# Editing a minibinder against a Streptomyces carbohydrate kinase family protein

A glutamate stands on a helix of the target, a carbohydrate kinase family protein from Streptomyces, next to a patch of leucines and prolines and an aspartate-bearing strand. A 94-residue minibinder is modelled across this site. Every structure and outcome here reflects a computed view of the interface, with nothing measured in a laboratory.

Target sequence: MQRTIVIGNISLDTIHRPDHLPVRQLGGAALHLAAAAARAGLPATPASVVGDDLAGLPDDPRLPSLDWTHLRPAPEPSAAFTIHYDDEGTVTAVDTDYGAAEHLTAHVLQVIDRHPETAFHISCRHPLDVPGVLASLTERGCSFSLDFHLPSAPQLIPAATPWLRHATTIFVNAEEHALLTHHAGLRPCPETVVTDGPRPARVVLHGRAQRPVTPPAVAVVRQITGAGDTLAGTYLAHRARHLPPDAALDRAVQAASRHTAHMPLTFPAPRSVPS

Starting binder: RYLELFLKDVFVKIDGKEKKVDKALLVFNKDGNRAQLLLFFRYDGNKYFLVKEIDIDKDKEKKEIKVKFKAKPFSNEPGKTIEGEVIIKFIIKR

Backbone model:
Amino acid sequence: MQRTIVIGNISLDTIHRPDHLPVRQLGGAALHLAAAAARAGLPATPASVVGDDLAGLPDDPRLPSLDWTHLRPAPEPSAAFTIHYDDEGTVTAVDTDYGAAEHLTAHVLQVIDRHPETAFHISCRHPLDVPGVLASLTERGCSFSLDFHLPSAPQLIPAATPWLRHATTIFVNAEEHALLTHHAGLRPCPETVVTDGPRPARVVLHGRAQRPVTPPAVAVVRQITGAGDTLAGTYLAHRARHLPPDAALDRAVQAASRHTAHMPLTFPAPRSVPS
Amino acid sequence: RYLELFLKDVFVKIDGKEKKVDKALLVFNKDGNRAQLLLFFRYDGNKYFLVKEIDIDKDKEKKEIKVKFKAKPFSNEPGKTIEGEVIIKFIIKR
């Protein structure tokens, strides 16, 4: 099975909840997506830039086996996302400092140049130069999939539009899908996966919506970040094994729901119990 | 460096009637005074999306900002272009 290079941020997140001490945890779309793909049997290579504060990331025993050859160190601290929740568990603010991620574009353009024969996934988020990356991938004829993130989607979806027809798969939530169709029409690429939080998800094939898939209820939600990335990575793994889109979506929705029920990857990693 | 504020209890006023929005975000670079307001709402059976650039004066406590808008429905929705206004309330803390 051909491996996938996953382009995006890897971050050190701080989570604020009312009446709780702040919690630090591993984050970033490239980490969550690559880990989910690998757990579902798709070899994955995160392509990202981190600071010395995440130098130990490749040795974290909580992660599946990943190819770390494209994790590049930088002198700045890793990207930092500070996420605030209200009493109902709803995000109210995200404060972002990109840090080491400011080097992401330069790094990933070199990765693309060296690996024109691989498949890529691009998390289309700041600070990545999305049109520059997509132009490079298209010039080299690389296979790639994309996702978006609502706070940056109003800028990044229009910027990506000239390249979308060359993508194999686009992952969006319902609001991002509305932006996508507004800018790129009903058929931006052959395959679009549309999620809607707890409401049904579906694949859109050549503009035609397939049967919906309702996420299972989760009794105790322990984390929300990375659920969409987990869905996308799992979906790509099953599609790489030639499952039909609706069956792949069934698996992807289950994996995302399980992700939300598990504890986040707290930082630093808990100490191993010596024997 | 970016700040994303997920605003609660936001209402648009269209034709003298208030409608609660489905989702409202205010996104800006903390070093600048420009922001994007994102609104998703339903009106008269149609879904609308609005992206509006606004000015934020971070040197003063902001209690509310009134924004006038003109919005088209999402592509392929049968609805018409509408005009309205929204009042958003937020506090930026350093």
């Amino acid at each position: 099975m051909q491996r996938t290079i996953v382009i995006g941020n890897i971050s050190l997140d701080t989570i604020h909840r009312p009446d709780h001490l702040p919690v630090r945890q591993l984050g970033g779309a490239a980490l969550h997506l690559a880990a989910a793909a690998a757990r579902a049997g798709l070899p994955a290579t995160p392509a990202s830039v981190v600071g010395d504060d995440l130098a130990g990331l490749p040795d974290d025993p909580r992660l599946p086996s990943l190819d770390w050859t494209h994790l590049r160190p930088a002198p700045e601290p890793s990207a930092a996302f500070t996420i605030h929740y209200d009493d109902e568990g709803t995000v109210t603010a995200v404060d972002t400092d990109y840090g080491a991620a400011e080097h992401l574009t330069a790094h990933v353009l070199q990765v693309i140049d060296r690996h024109p024969e691989t498949a890529f996934h691009i998390s289309c988020r700041h600070p990545l130069d999305v049109p520059g990356v997509l132009a490079s991938l298209t010039e080299r004829g690389c296979s790639f999939s994309l996702d978006f993130h609502l706070p940056s989607a109003p800028q990044l979806i229009p910027a990506a539009t000239p390249w979308l027809r060359h993508a194999t798969t686009i992952f969006v939530n319902a609001e991002e899908h509305a932006l996508l169709t507004h800018h790129a029409g009903l058929r931006p690429c052959p395959e679009t996966v549309v999620t809607d939080g707890p409401r049904p998800a579906r694949v859109v094939l050549h503009g035609r919506a397939q049967r919906p898939v309702t996420p299972p209820a989760v009794a105790v939600v322990r984390q929300i970040t990375g659920a969409g990335d987990t869905l996308a990575g799992t979906y790509l793994a099953h599609r790489a094994r030639h499952l039909p889109p609706d069956a792949a979506l069934d698996r992807a929705v289950q994996a995302a729901s399980r992700h939300t029920a598990h504890m986040p990857l707290t930082f630093p990693a808990p100490r191993s119990v010596p024997s | 460096r970016y700040l994303e504020l997920f605003l609660k209890d936001v209402f648009v006023k269209i034709d003298g009637k208030e409608k609660k929005v489905d989702k409202a975000l205010l996104v800006f670079n903390k070093d600048g005074n420009r922001a994007q307001l994102l609104l998703f709402f339903r009106y008269d059976g149609n879904k609308y999306f609005l992206v509006k650039e606004i000015d934020i004066d971070k040197d003063k406590e902001k209690k509310e900002i009134k924004v006038k808008f003109k919005a088209k429905p999402f592509s392929n929705e049968p609805g018409k272009t509408i005009e309205g206004e929204v009042i958003i309330k937020f506090i930026i803390k350093r």

The binder's first strand pairs with target Thr92, Val94 and Thr96 through backbone hydrogen bonds, while its sheet faces the target's helices. Each design edits the parent sequence, meaning the best binder so far.

## 1. Positions 4 and 23

What happens with arginine in place of Glu4 and glutamine in place of Lys23?

Prediction: The calculation strongly disfavors this design. In the parent, Glu4 lies against target Val94 and Pro151, and Lys23 forms a salt bridge with the target's helical glutamate, Glu175. The edited binder cannot be placed reliably. Losing that charge pair is a plausible cause, although the edits are not separated.

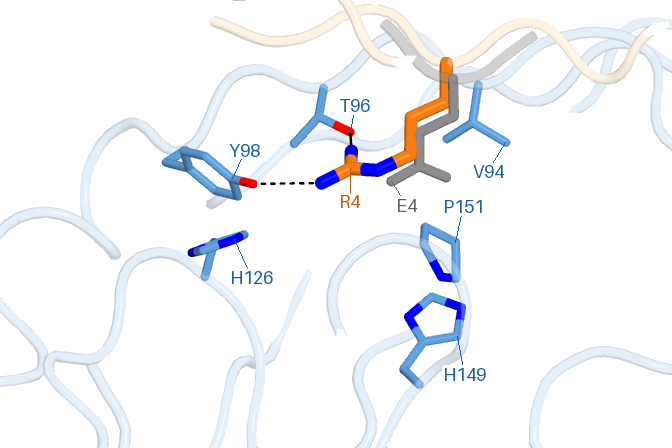
Arginine (orange) in place of Glu4 (gray), with target residues including Val94 and Pro151 in blue. Here and below, any dashes link polar atoms that lie close in one sampled model; a bond that most other predictions lack is treated as absent in the text.

## 2. Positions 1 and 74

How does the binder fare with histidine in place of Arg1 and leucine in place of Phe74?

Prediction: It comes out about level with the parent, which is retained. His1 hydrogen-bonds to target Asp95 where arginine makes a salt bridge. In a binder loop, Leu74 keeps phenylalanine's contact with target Ala178 and also reaches Leu179 and His182. Gains and losses may cancel.

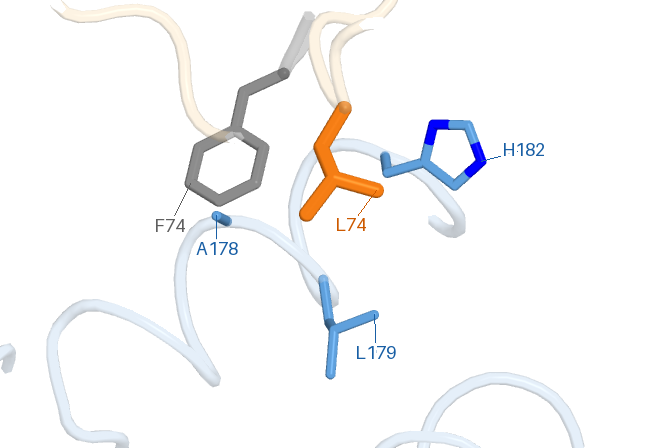
Leucine in place of Phe74, with target Ala178, Leu179 and His182.

## 3. Positions 25 and 36

What follows from glutamine in place of Leu25 and phenylalanine in place of Gln36?

Prediction: The pair is strongly disfavored. Leu25, on the binder's fourth strand, rests on target Pro151, which Gln25 only grazes. Gln36 brushes target Pro154 and Gln155, whereas Phe36 finds no lasting partner. The proline ring probably prefers a nonpolar cover, though either edit could contribute.

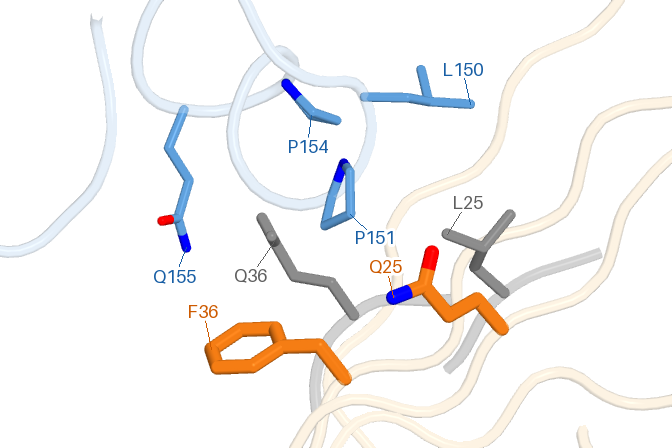
Glutamine in place of Leu25 and phenylalanine in place of Gln36, with target Pro151, Pro154 and Gln155.

## 4. Positions 38 and 40

On the binder's fifth strand, what comes of phenylalanine in place of Leu38 and leucine in place of Phe40?

Prediction: This swap is disfavored by the calculation. Position 38 leaves target Leu150 and Pro154 for Gln155, and position 40 leaves target Glu175 for Leu179. The binder shifts, and its Glu4 no longer nestles against target Val94 and Pro151. Composition is unchanged, so the placement of bulk seems to matter.

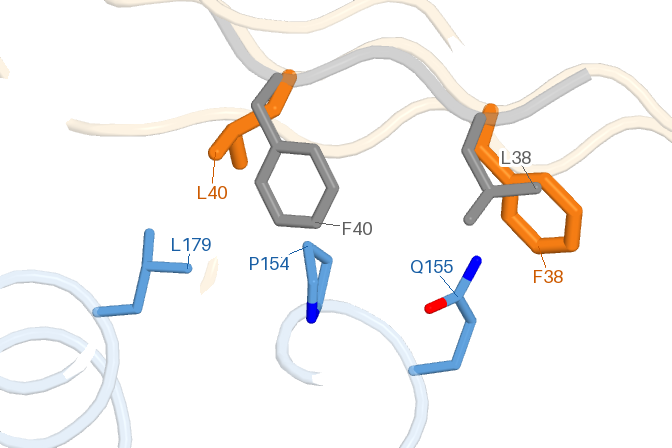
Phenylalanine in place of Leu38 and leucine in place of Phe40, binders superimposed, with target Pro154, Gln155 and Leu179.

## 5. Positions 38 and 40

What about tyrosine in place of Leu38 and tryptophan in place of Phe40?

Prediction: The calculation disfavors this by a wide margin. Trp40 spreads over target Leu150, Glu175 and Leu179, but Tyr38 loses target Leu150 while keeping Pro154. Binder Lys23 also loses its salt bridge. The larger rings may crowd their neighbors out of useful contacts.

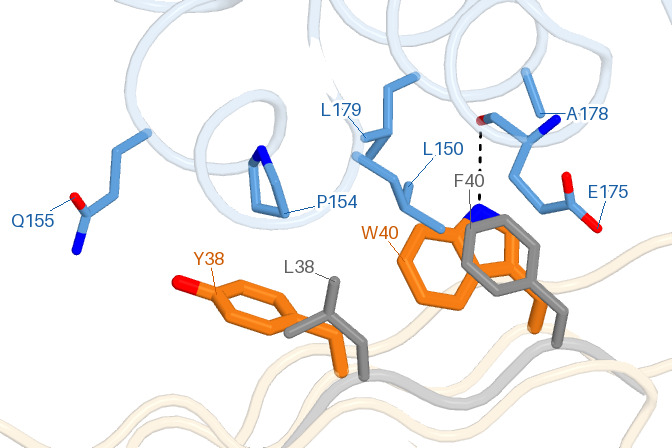
Tyrosine in place of Leu38 and tryptophan in place of Phe40, with target Leu150, Pro154 and Glu175.

## 6. Positions 6 and 47

What is the effect of tyrosine in place of Phe6 and phenylalanine in place of Lys47?

Prediction: The design is favored and becomes the parent sequence. Like phenylalanine, Tyr6 lies against target Val91 and Thr92 and keeps the backbone pairing. Position 47 has no stable target contact before or after. Binder Phe49 gains target Ala178, but the contacts do not clearly explain the improvement or assign it to either edit.

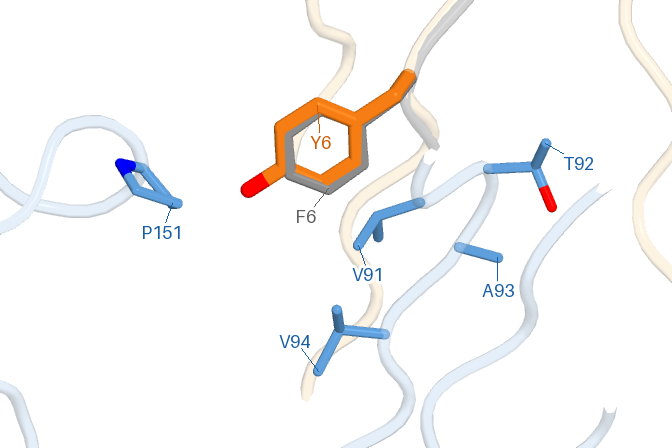
Tyrosine in place of Phe6, with target Val91, Thr92 and Ala93.

## 7. Positions 23 and 74

How do glutamate in place of Lys23 and tryptophan in place of Phe74 compare with the parent?

Prediction: Together they are heavily disfavored. Trp74 still touches target Ala178, but Glu23 replaces the salt bridge to target Glu175 with neighboring negative charges. Repulsion is the likelier explanation, although binder Phe49 also loses target Ala178 and His182.

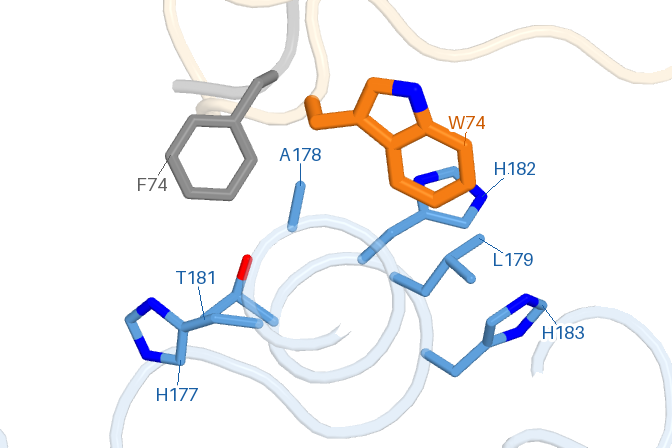
Tryptophan in place of Phe74, with target Ala178, Thr181 and His182.

## 8. Positions 4 and 40

What results from tryptophan in place of Glu4 and valine in place of Phe40?

Prediction: The calculation has no clear preference, so the parent stays. Trp4 preserves the backbone bond to target Val94 and adds contact with Thr96 and His149. The smaller Val40 keeps target Glu175 but gives up Leu150, which binder Phe49 picks up. These changes may offset one another.

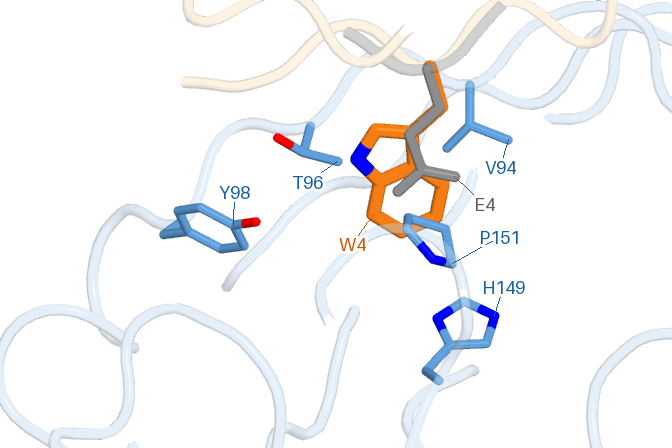
Tryptophan in place of Glu4, with target Val94, Thr96, His149 and Pro151.

## 9. Positions 23 and 74

Where do arginine in place of Lys23 and isoleucine in place of Phe74 leave the design?

Prediction: It is neither favored nor disfavored, and the edits are dropped. Arg23 maintains the salt bridge to target Glu175, and Ile74 keeps target Ala178 while adding His182. Either positive side chain appears to serve at 23, and 74 seems not to need a ring.

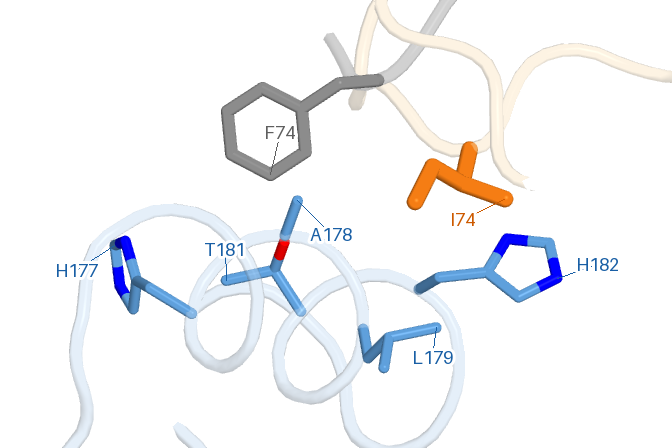
Isoleucine in place of Phe74, with target Ala178 and His182.

## 10. Positions 1 and 36

What does lysine in place of both Arg1 and Gln36 do?

Prediction: The outcome is essentially unchanged, and the parent stands. Lys1 touches target Asp95 without arginine's salt bridge, while Lys36, like glutamine, only skims target Gln155. That salt bridge appears dispensable in this parent.

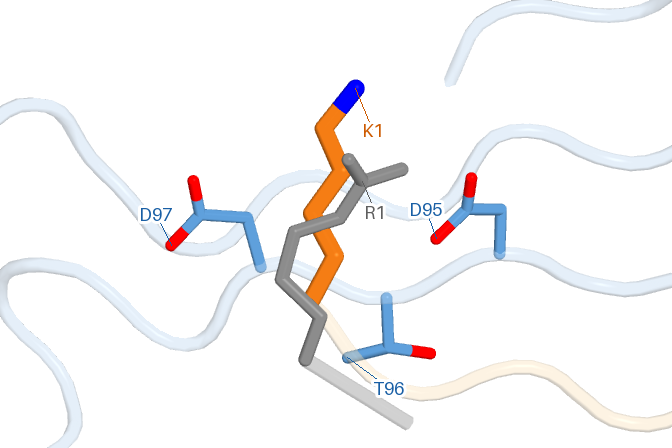
Lysine in place of Arg1, with target Asp95, Thr96 and Asp97.

## 11. Positions 5 and 23

What happens with aspartate in place of Leu5 and glutamate in place of Lys23?

Prediction: This design is strongly disfavored by the calculation. The binder sits differently, and Asp5 loses leucine's faint contact with target Thr92 and Ala93. Glu23 touches target Leu150 and Glu175 without a salt bridge. As in design 7, charge reversal is the leading suspect.

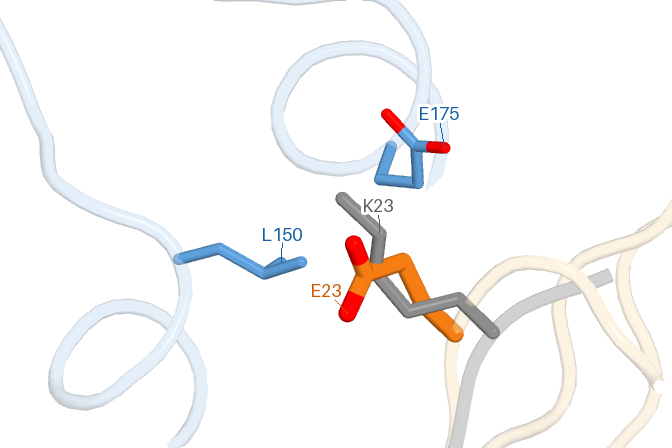
Glutamate in place of Lys23, with target Leu150 and Glu175.

## 12. Positions 2 and 40

How does the binder fare with glycine in place of Tyr2 and arginine in place of Phe40?

Prediction: The calculation favors it, and both edits enter the parent sequence. Gly2 gives up tyrosine's contacts with target Tyr98 and His126 but keeps the backbone bond to Thr96. Arg40 loses phenylalanine's contact with target Leu150 and forms salt bridges with Glu175 and Asp196. These plausibly outweigh the like charge of nearby target Arg199, though glycine's share is unknown.

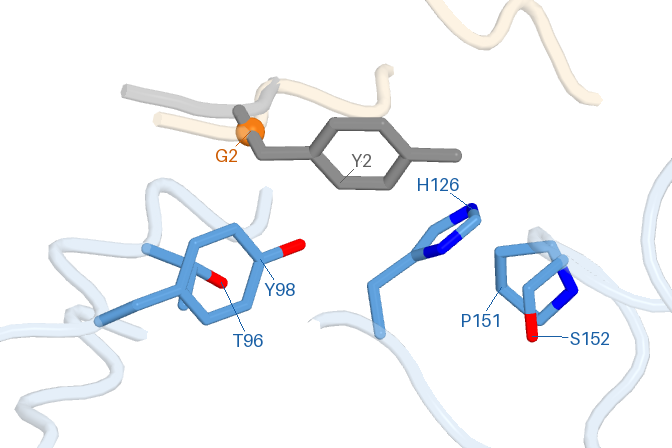
Glycine in place of Tyr2, with target Thr96, Tyr98 and His126.

## 13. Positions 1 and 3

What follows from lysine in place of both Arg1 and Leu3?

Prediction: The edits are sharply disfavored. In the parent, Arg1 now pairs with target Asp95 and Asp97, and Leu3 leans on Asp95. No dependable arrangement emerges for the edited binder. Lys1 is tolerated in design 10, which casts suspicion on Lys3, although the parent has since changed.

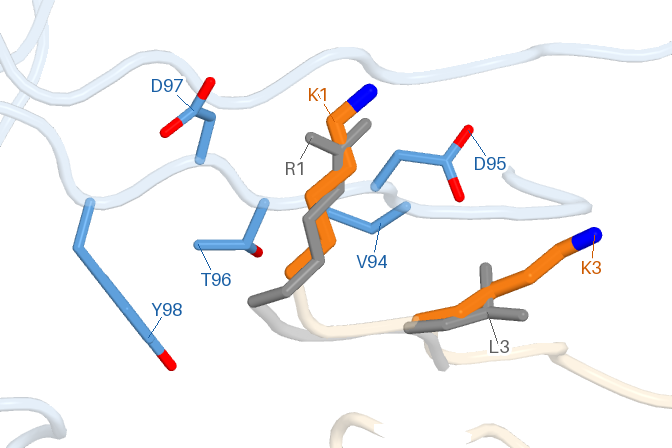
Lysine in place of both Arg1 and Leu3, with target Asp95 and Asp97.

## 14. Positions 1 and 40

What comes of tyrosine in place of Arg1 and isoleucine in place of Arg40?

Prediction: The calculation heavily disfavors the combination. Tyr1 scarcely reaches target Asp95 and Tyr98, and Ile40 simply rests against target Glu175. Both positions lose their salt bridges, which probably accounts for the decline, in unknown proportions.

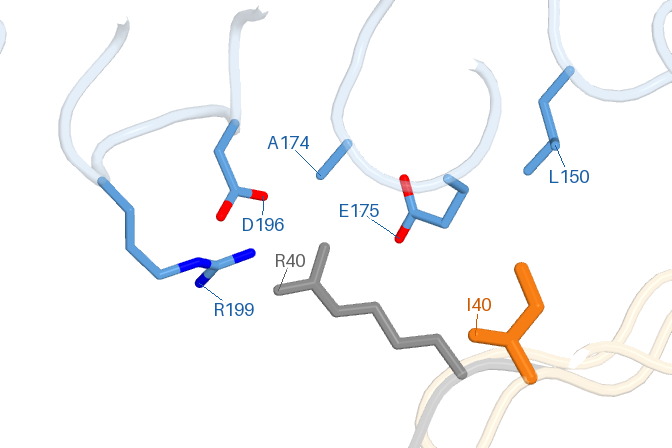
Isoleucine in place of Arg40, with target Glu175, Asp196 and Arg199.

## 15. Positions 1 and 23

What is the effect of lysine in place of Arg1 and aspartate in place of Lys23?

Prediction: This pair is strongly disfavored. The binder's placement becomes too uncertain to read contacts. Asp23 cannot reproduce lysine's salt bridge to target Glu175, a likely cause, though disturbing Arg1's bridges to target Asp95 and Asp97 may contribute.

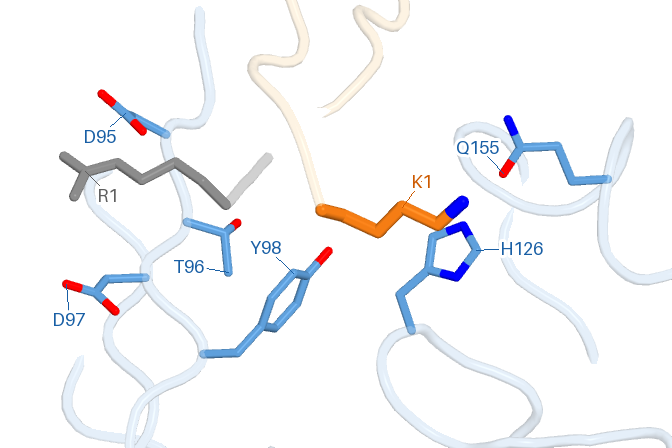
Lysine in place of Arg1, overlaid on the parent's pose, with target Asp95 and Asp97.

## What the target wants from a binder

The best overall is design 12, which carries Gly2, Tyr6, Arg40 and Phe47. It is favored over the start, and its interface is confidently predicted.

Final binder: RGLELYLKDVFVKIDGKEKKVDKALLVFNKDGNRAQLLLRFRYDGNFYFLVKEIDIDKDKEKKEIKVKFKAKPFSNEPGKTIEGEVIIKFIIKR

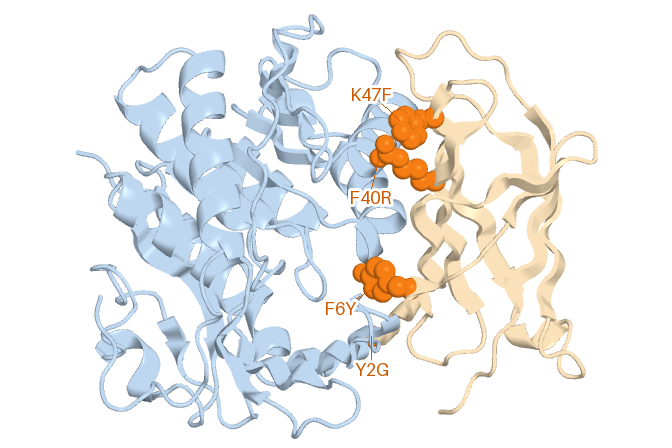
The whole final complex, with the target pale blue, the binder pale orange and side chains that differ from the start as orange spheres.

The predictions favor a binder strand whose positions 2, 4 and 6 pair with the backbone of target Thr96, Val94 and Thr92, with some freedom in their side chains. They favor lysine or arginine at binder position 23 facing target Glu175, and arginine at 40 reaching that glutamate and target Asp196. Binder Arg1 and Leu3 suit the area around target Asp95.

Nonpolar side chains complete the modelled interface: binder Leu25 and Leu38 cover target Leu150, Pro151 and Pro154, while phenylalanine, leucine or isoleucine at binder position 74 meets target Ala178.

Because the edits come in pairs, advice on single positions remains an inference. Within that limit, the predictions favor avoiding a neutral or acidic residue at 23, a polar one at 25, an aromatic ring at 38 and lysine at 3.